The surface this binder covers is a largely hydrophobic patch, formed by helices and neighboring loops and edged with polar and acidic side chains. It belongs to a response regulatory domain-containing protein from Fusobacteriota.

Target sequence, possibly one domain of the protein: MKKILIIDDDDNIRRLLKSTLAGIAEVYEADFGKLGFNIFREESPDMILLDIMLPDTSGVELLQKIRDEDMDVKVVMITAYETIKSVIEIMNLKISGYITKPFIVRDVRQKISKLLES

Starting minibinder, 88 residues: SPETPKEKLERAIKAAKKAIDEVRRKKEAGEIKDKEEVLAELQDKLGKVFNFLVSYTRHDPNPSEELVKEADRVIKQLIELYYEVKAL

In silico complex, binder last:
Amino acid sequence: MKKILIIDDDDNIRRLLKSTLAGIAEVYEADFGKLGFNIFREESPDMILLDIMLPDTSGVELLQKIRDEDMDVKVVMITAYETIKSVIEIMNLKISGYITKPFIVRDVRQKISKLLES
Amino acid sequence: SPETPKEKLERAIKAAKKAIDEVRRKKEAGEIKDKEEVLAELQDKLGKVFNFLVSYTRHDPNPSEELVKEADRVIKQLIELYYEVKAL
């Protein structure tokens, strides 16, 4: 079964995403960037769902650290910010997609399932 | 003493504005010789402004609306200029 790490400090968002992914992935959770990075290194997830607004770092900064060690892990950014797509592109940070807040649960499940298979 | 998140953001904005002005001057004059070096400079400034903006808004108890808007404007200018230089 595929492993997904959710890094988001909003308990409600993490709970919703965990429920959404039930049956398609083993879910790991972190509520701040440093914990998320430690779990990434320890568990070697197949995919990371990564929030931009973390209490100890930005999601872009954390993504840079992840890419310093692993160019292949699938990363899906969770964002409400329109300009973030251009920032990610300019920073040459490889990502697999975006989930825009607020999100529709079924659309997220379909997107994540498809990305896990590719 | 260590810089506050606000001070880091203000410094990053100042540095980014200086870089924007210099790159625009060089571009207008046809003086950009190492396109990749200029793109790397703009990328560095964008990353710093963006990351310090996130840190400022997370840690400051009452973030200045004016400073946030200024940072957003600088981010947009860096993005625009990056693609203008890339297209050369």
């Amino acid at each position: 079964m595929k492993k997904i790490l959710i890094i988001d400090d909003d308990d409600n968002i993490r709970r919703l995403l965990k429920s959404t992914l039930a049956g398609i992935a083993e879910v790991y959770e972190a509520d701040f960037g440093k914990l998320g990075f430690n779990i990434f290194r320890e568990e070697s997830p197949d995919m990371i769902l990564l929030d931009i607004m973390l209490p100890d770092t930005s999601g872009v900064e954390l993504l840079q650290k992840i890419r310093d060690e692993d160019m292949d892990v699938k990363v899906v950014m969770i964002t409400a910010y329109e300009t973030i797509k251009s920032v990610i592109e300019i920073m040459n940070l490889k990502i697999s997609g975006y989930i825009t807040k607020p999100f529709i649960v079924r659309d997220v499940r379909q997107k994540i399932s498809k990305l896990l298979e590719s | 003493s260590p810089e506050t998140p606000k001070e880091k953001l203000e410094r990053a904005i100042k540095a980014a504005k200086k870089a924007i002005d210099e790159v625009r001057r060089k571009k207008e004059a046809g003086e950009i010789k190492d396109k990749e070096e200029v793109l790397a400079e703009l990328q560095d400034k964008l990353g710093k402004v963006f990351n310090f903006l996130v840190s400022y808004t997370r840690h400051d108890p009452n973030p200045s609306e004016e400073l946030v808007k200024e940072a957003d404007r600088v981010i947009k200018q860096l993005i625009e200029l990056y693609y203008e230089v890339k297209a050369l």

The binder's second helix lays L46, F50 and V54 across the patch, from target I90 to target M53, while its third helix gathers I79, Y82 and Y83 around target I90. All structures and effects here come from structure prediction, not measurement. Each mutant is built on the parent, the best design so far.

## Mutant 1: Trimming the rim

What do R58->A, H59->N and Y83->D do together?

Result: They are predicted to be neutral, and the parent stays. The binder gives up a salt bridge to target D9 and hydrogen bonds to target E89 and the P55 backbone. New contacts from binder F50 and D72 to target Y81 may compensate.

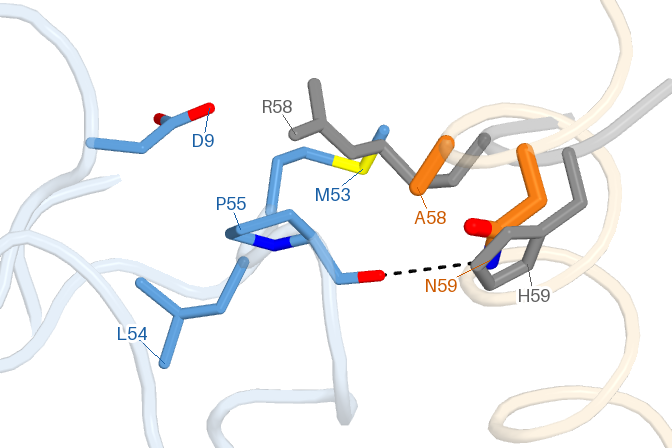
R58->A and H59->N near target D9 and P55, with old side chains gray, new ones orange and target residues blue. In every panel, a dashed line is a polar contact in that particular model; the text follows the consensus of the predictions, so the two can differ.

## Mutant 2: Along the second helix

How does the binder fare with Q43->R and S55->L?

Result: Predicted affinity increases, and this mutant becomes the parent. Binder R43 keeps glutamine's hydrogen bond to the target I90 backbone, L55 reaches target T57 where serine made no steady contact, and F50 gains target Y81. Extra packing may help, but neither mutation is tested alone.

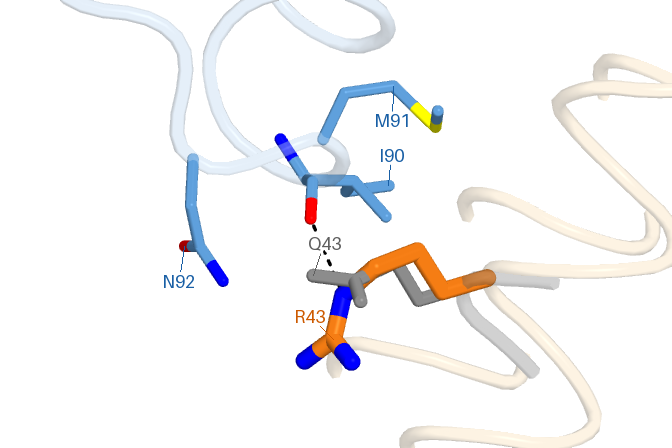
Q43->R beside target I90, M91 and N92.

## Mutant 3: Shifting bulk and charge

What follows from G47->F, V54->A and R58->E?

Result: The modelled interaction gets weaker. Binder F47 adds packing against target V60, E61 and Q64, but A54 only grazes target M53 and S58, and E58 puts a negative charge near target D9. Looser packing and repulsion plausibly outweigh the new ring.

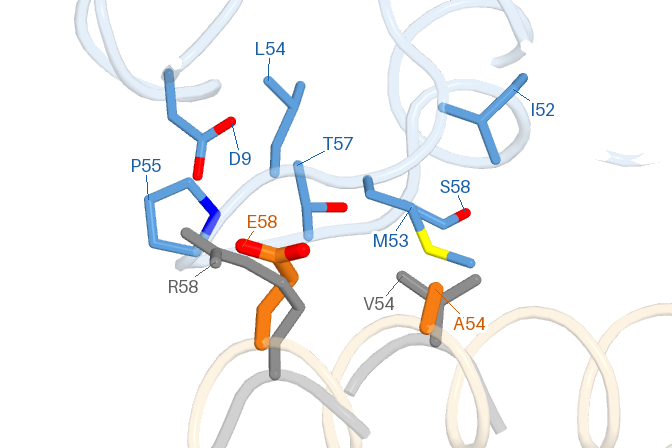
R58->E and V54->A near target D9, M53 and S58.

## Mutant 4: Three smaller side chains

Do R43->K, L55->S and H59->N matter?

Result: Predicted affinity is about the same, so the parent is kept. The binder loses hydrogen bonds to the target backbone at I90 and P55, along with its contact to target T57. These edge contacts seem dispensable here, perhaps offset by binder L46 reaching target M91.

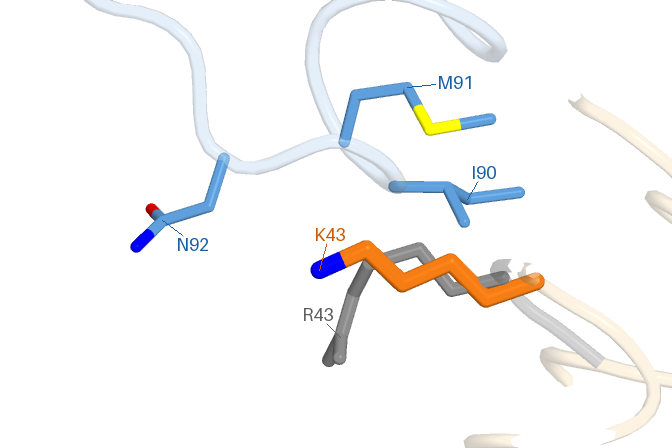
R43->K beside target I90 and M91.

## Mutant 5: Related side chains

Are F50->Y, I79->L and Y82->W tolerated?

Result: The calculation strongly disfavors them. In the parent, F50 sits among target I52, V60, Y81, I84 and V87, while binder I79 and Y82 cover target I90. Burying a hydroxyl could be costly, but the mutant cannot be placed reliably, so the cause is unresolved.

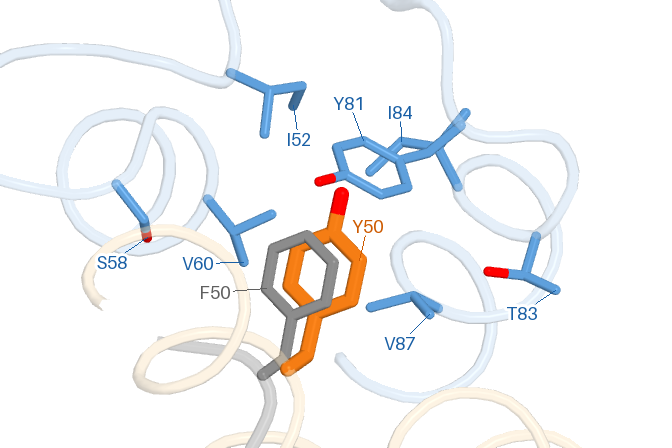
F50->Y among target I52, V60, I84 and V87.

## Mutant 6: Around the edges

What happens with N51->I, H59->R and I75->M?

Result: Predicted affinity decreases sharply. Isoleucine cannot make asparagine's hydrogen bond to target S58 and lies against acidic target E61. Binder R59 loses the bond to target P55, and M75 remains marginal. Since mutant 4 tolerates losing the P55 bond, the S58 bond is the likelier problem.

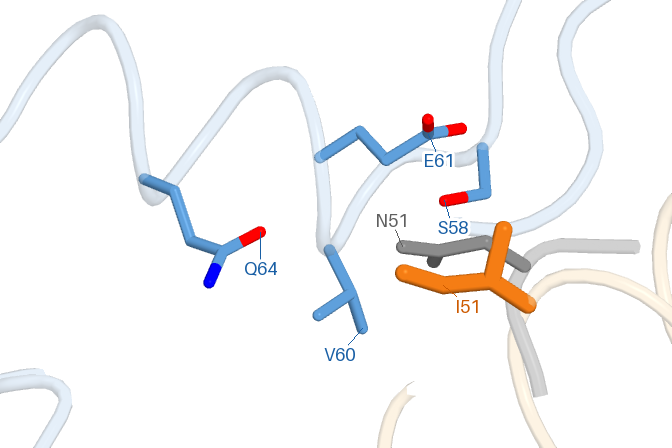
N51->I near target S58 and E61.

## Mutant 7: A tyrosine and two valines

How do F50->Y, R58->V and I79->V combine?

Result: This mutant is expected to be a much weaker binder. Its Y50 still occupies the hydrophobic pocket but loses target Y81, V58 forfeits the salt bridge to target D9, and V79 keeps isoleucine's partners. A polar hydroxyl among nonpolar side chains is one plausible cost.

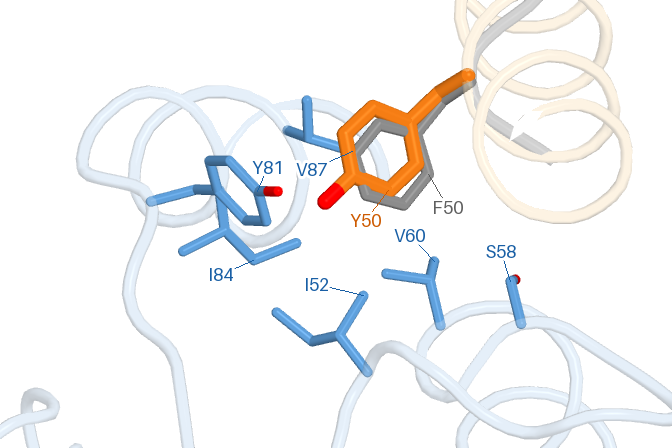
F50->Y with target V60, Y81, I84 and V87.

## Mutant 8: Exchanging polarity

What is the effect of L46->D, H59->V and I75->Q?

Result: The set is predicted to be highly deleterious, and no dependable complex emerges. The parent's L46 rests on target V87 and I90, where aspartate would probably shed water without finding a polar partner. Valine also lacks histidine's means of bonding to target P55.

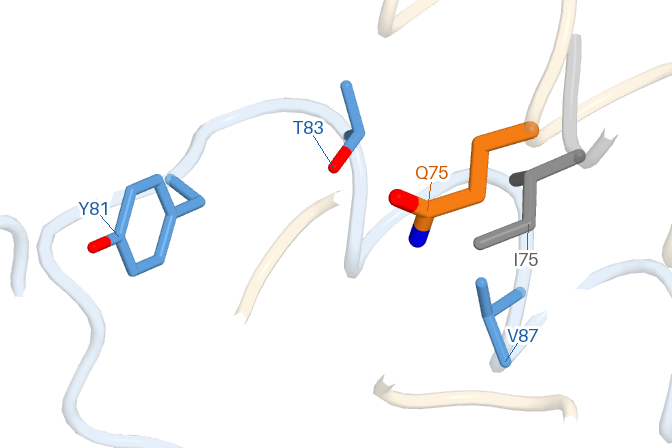
I75->Q near target Y81, T83 and V87.

## Mutant 9: Two rings and an acid

Where do F50->I, D72->E and Y82->R lead?

Result: The modelled interaction gets far weaker, leaving the binder's placement uncertain. The mutations remove aromatic rings from the pocket by target V60 and from target I90, and lengthen the acid that bonds to target Y81. Lost hydrophobic coverage is a reasonable guess at the cause.

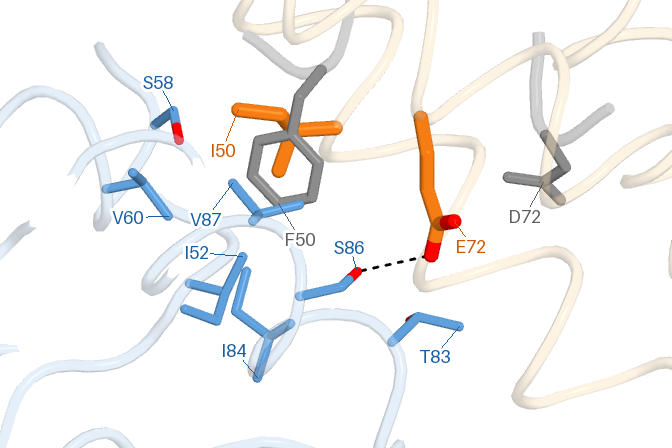
F50->I and D72->E with target V60, T83, I84 and V87.

## Mutant 10: Facing the loop

What about V54->M, R58->A and H59->N?

Result: The calculation favors this mutant, which becomes the parent. Binder M54 keeps valine's contacts with target M53 and S58 and extends to I52 and Y81. Binder A58 loses the salt bridge, while N59 bonds to the target P55 backbone. Methionine's flexible reach is an appealing explanation, since the other two mutations appear in neutral mutant 1, but it is not isolated.

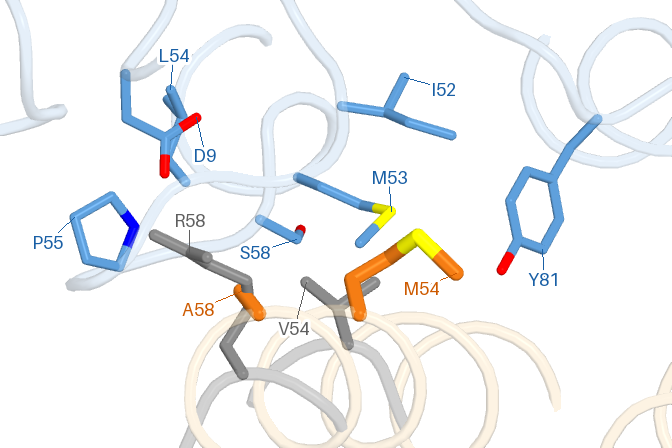
V54->M and R58->A near target D9, I52, M53 and Y81.

## Mutant 11: Around target I90

How does the interface respond to R43->E, Y82->F and Y83->Q?

Result: Predicted affinity decreases. Binder F82 still lies against target I90, but E43 cannot donate arginine's hydrogen bond to that residue's backbone. Binder Q83 loses the bond to target E89 and only brushes I90. Losses tolerated separately in mutants 1 and 4 may add up here.

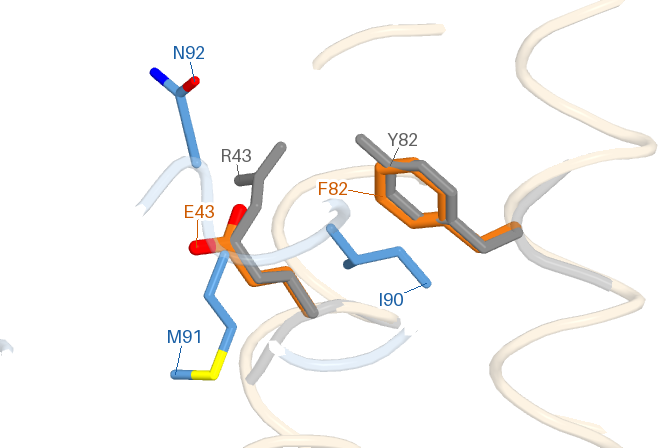
R43->E and Y82->F around target I90 and M91.

## Mutant 12: Relocating an aromatic

What comes of F50->I, M54->V and T57->W?

Result: A weaker binder is expected. Its I50 reaches only target V87, and V54 lets go of target I52 and Y81. Binder W57 settles against target M53, apparently too little to repay the thinner central packing.

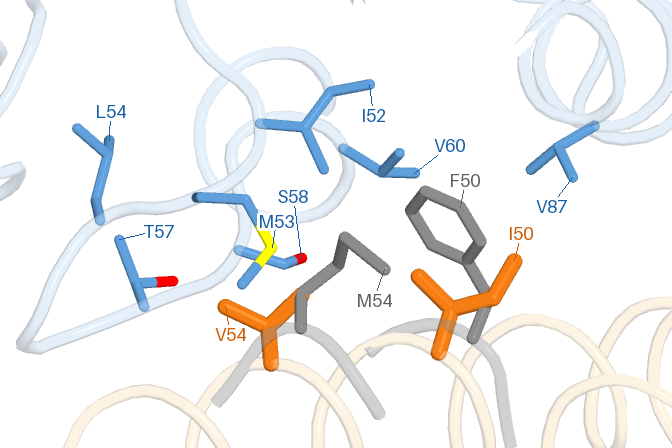
M54->V and F50->I near target I52, M53, V60 and V87.

## Mutant 13: A glutamate and two leucines

Do R43->E, F50->L and K76->L change the picture?

Result: They are predicted to be deleterious. Binder E43 again lacks the bond to target I90, L50 trades target I84 for Y81, and L76 touches target T83 as lysine does. Either the missing bond or the altered pocket fit could be responsible.

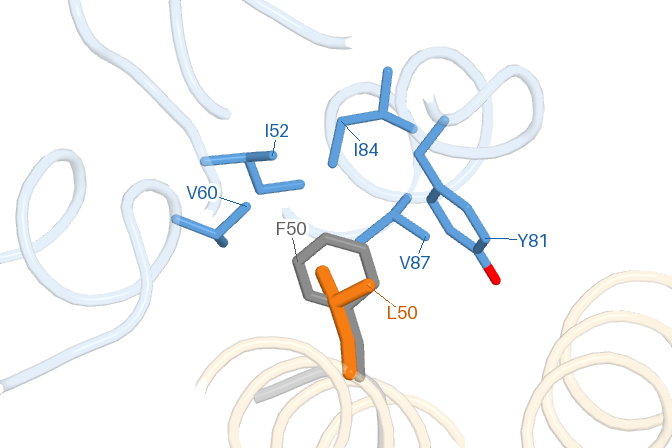
F50->L among target V60, Y81, I84 and V87.

## Mutant 14: Lysine, glutamine and valine

What do N51->K, L55->Q and I79->V bring?

Result: The calculation heavily disfavors them. Binder K51 gains a salt bridge to target E61, Q55 bonds to the target D56 backbone, and V79 keeps isoleucine's partners. However, the hydrogen bond to target S58 disappears, as in mutant 6, and binder K76 leaves target T83. New polar contacts may earn little when water competes for them.

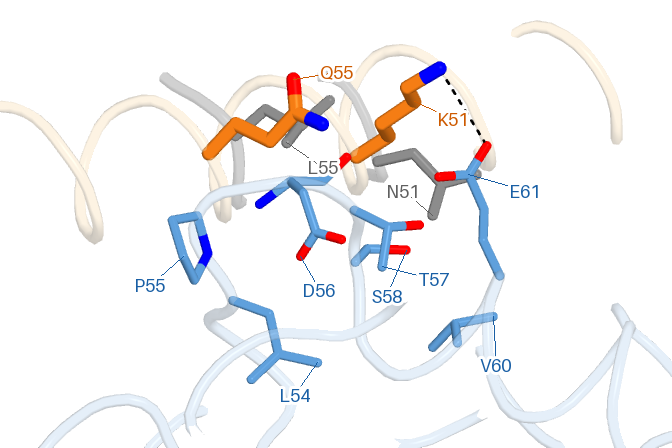
L55->Q and N51->K near target D56, T57, S58 and E61.

## Mutant 15: A pair of tyrosines

Does the interface accommodate R43->Y and M54->Y?

Result: Predicted affinity falls steeply, and the model finds no trustworthy arrangement. A rigid ring may not fit where methionine threads between target I52, M53 and Y81, though replacing the arginine beside target I90 could also contribute.

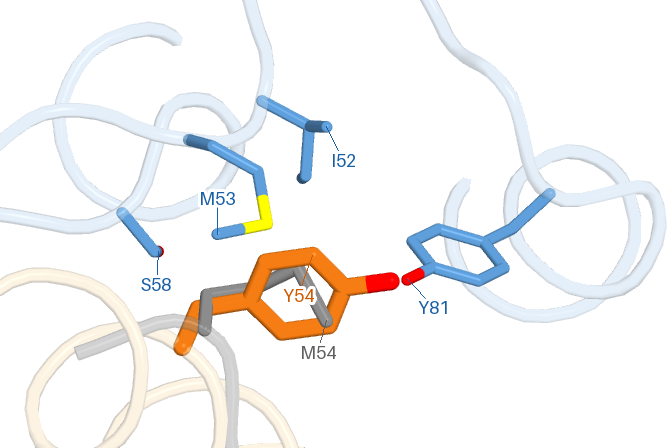
M54->Y beside target I52, M53, S58 and Y81.

## Mutant 16: Across the target helix

How do L46->Y, F50->Q and K76->A perform?

Result: The modelled interaction weakens greatly, with no reliable binding geometry. The parent's L46 and F50 both cover target V87, and more polar replacements probably suit that surface poorly. Alanine also lacks lysine's reach toward target T83.

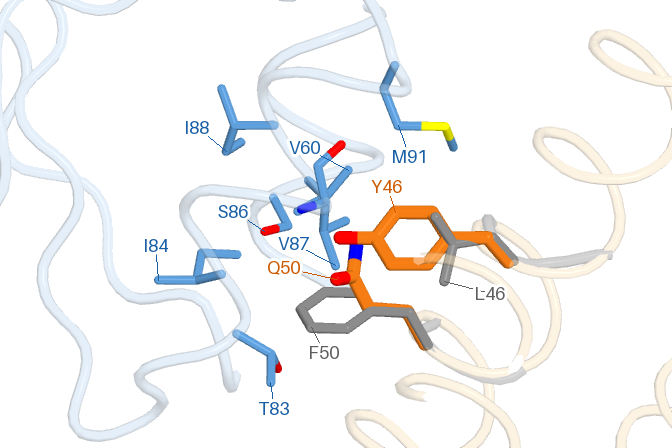
F50->Q and L46->Y, laid onto the parent's pose, near target V60, I84 and V87.

## Mutant 17: Center and both ends

What is the outcome of F50->L, N59->F and Y83->E?

Result: A far weaker binder is expected. Its L50 stays in the pocket but loses target I84. Hydrogen bonds to target P55 and E89 vanish, as does the one from binder R43 to target I90. These rim losses may compound a changed central fit.

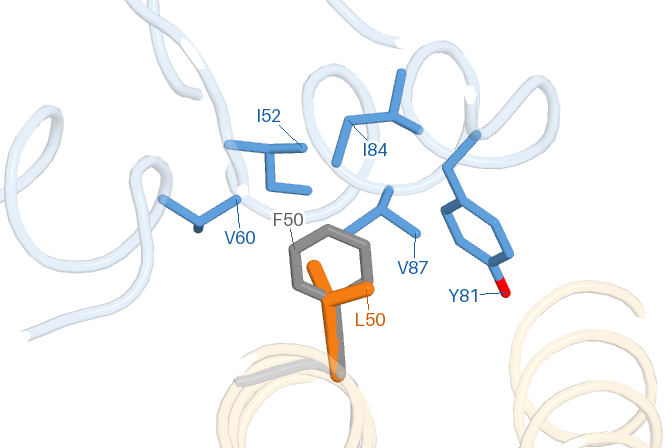
F50->L with target I52, V60, I84 and V87.

## Mutant 18: Reshaping the hydrophobics

Do L46->W, M54->L and Y82->M suit this surface?

Result: They are strongly disfavored by the calculation, which yields no credible pose to explain why. Tryptophan may crowd target V87 and I90 where leucine fits, and branched L54 may lack methionine's reach toward target Y81.

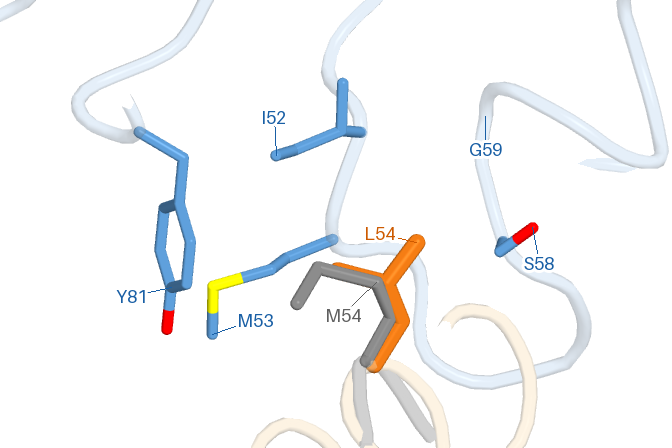
M54->L, laid onto the parent's pose, near target I52, M53 and Y81.

## Mutant 19: Redistributing size

What happens under R43->K, L46->G and M54->F?

Result: Predicted affinity drops a long way. Binder G46 has no side chain to cover target V87 and I90, and glycine tends to destabilize helices. Binder F54 loses target S58, and K43 loses the bond to target I90. Mutant 4 tolerates that lysine, so suspicion falls on the other two.

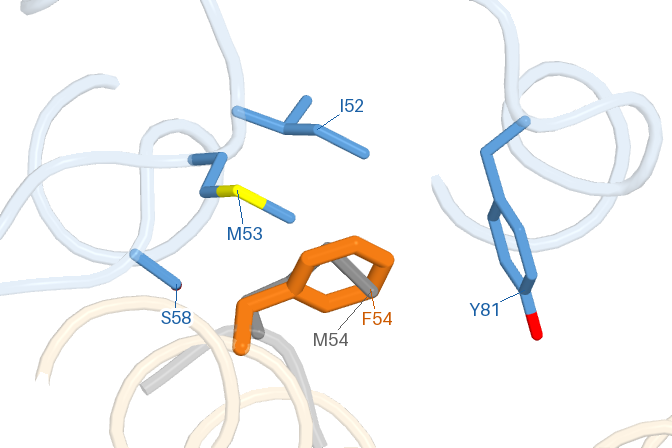
M54->F beside target I52, M53, S58 and Y81.

## What this target wants

The best design is mutant 10, which carries Q43->R, V54->M, S55->L, R58->A and H59->N. It has a confidently modelled interface and is expected to be a much stronger binder than the start.

Final sequence: SPETPKEKLERAIKAAKKAIDEVRRKKEAGEIKDKEEVLAELRDKLGKVFNFLMLYTANDPNPSEELVKEADRVIKQLIELYYEVKAL

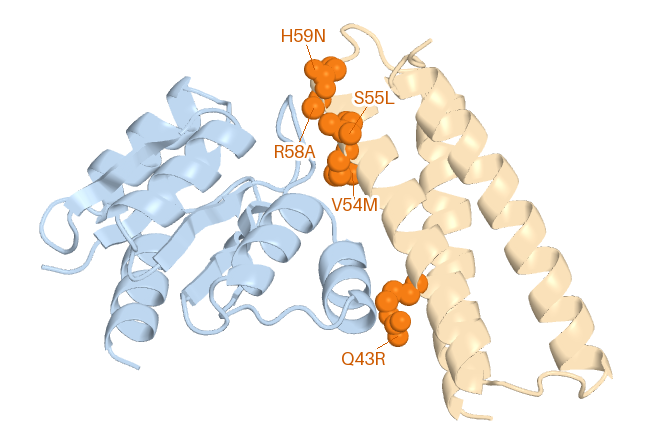
The final complex, with the target pale blue, the binder pale orange and side chains that differ from the start as orange spheres.

The predictions favor a well-fitted hydrophobic stripe on the binder's second helix: leucine at 46 against target V87 and I90, phenylalanine at 50 against target V60, I84 and V87, and flexible methionine at 54 reaching target I52, M53 and Y81. On the third helix, they favor keeping I79 and an aromatic residue at 82 over target I90.

Among polar contacts, the bond from binder N51 to target S58 looks most worth preserving. Binder R43, L55, N59 and Y83 supply edge contacts that seem more negotiable, and the salt bridge to target D9 is not needed.

The calculation disfavors every mutant that replaces binder L46, F50, N51, I79 or Y82, as well as those with a ring at 54 or glutamate at 43 or 58. Because the mutations come in groups, these preferences are inferences. Together they point to keeping the center nonpolar and closely matched in shape, and to avoiding charge, hydroxyl groups or large changes in size there.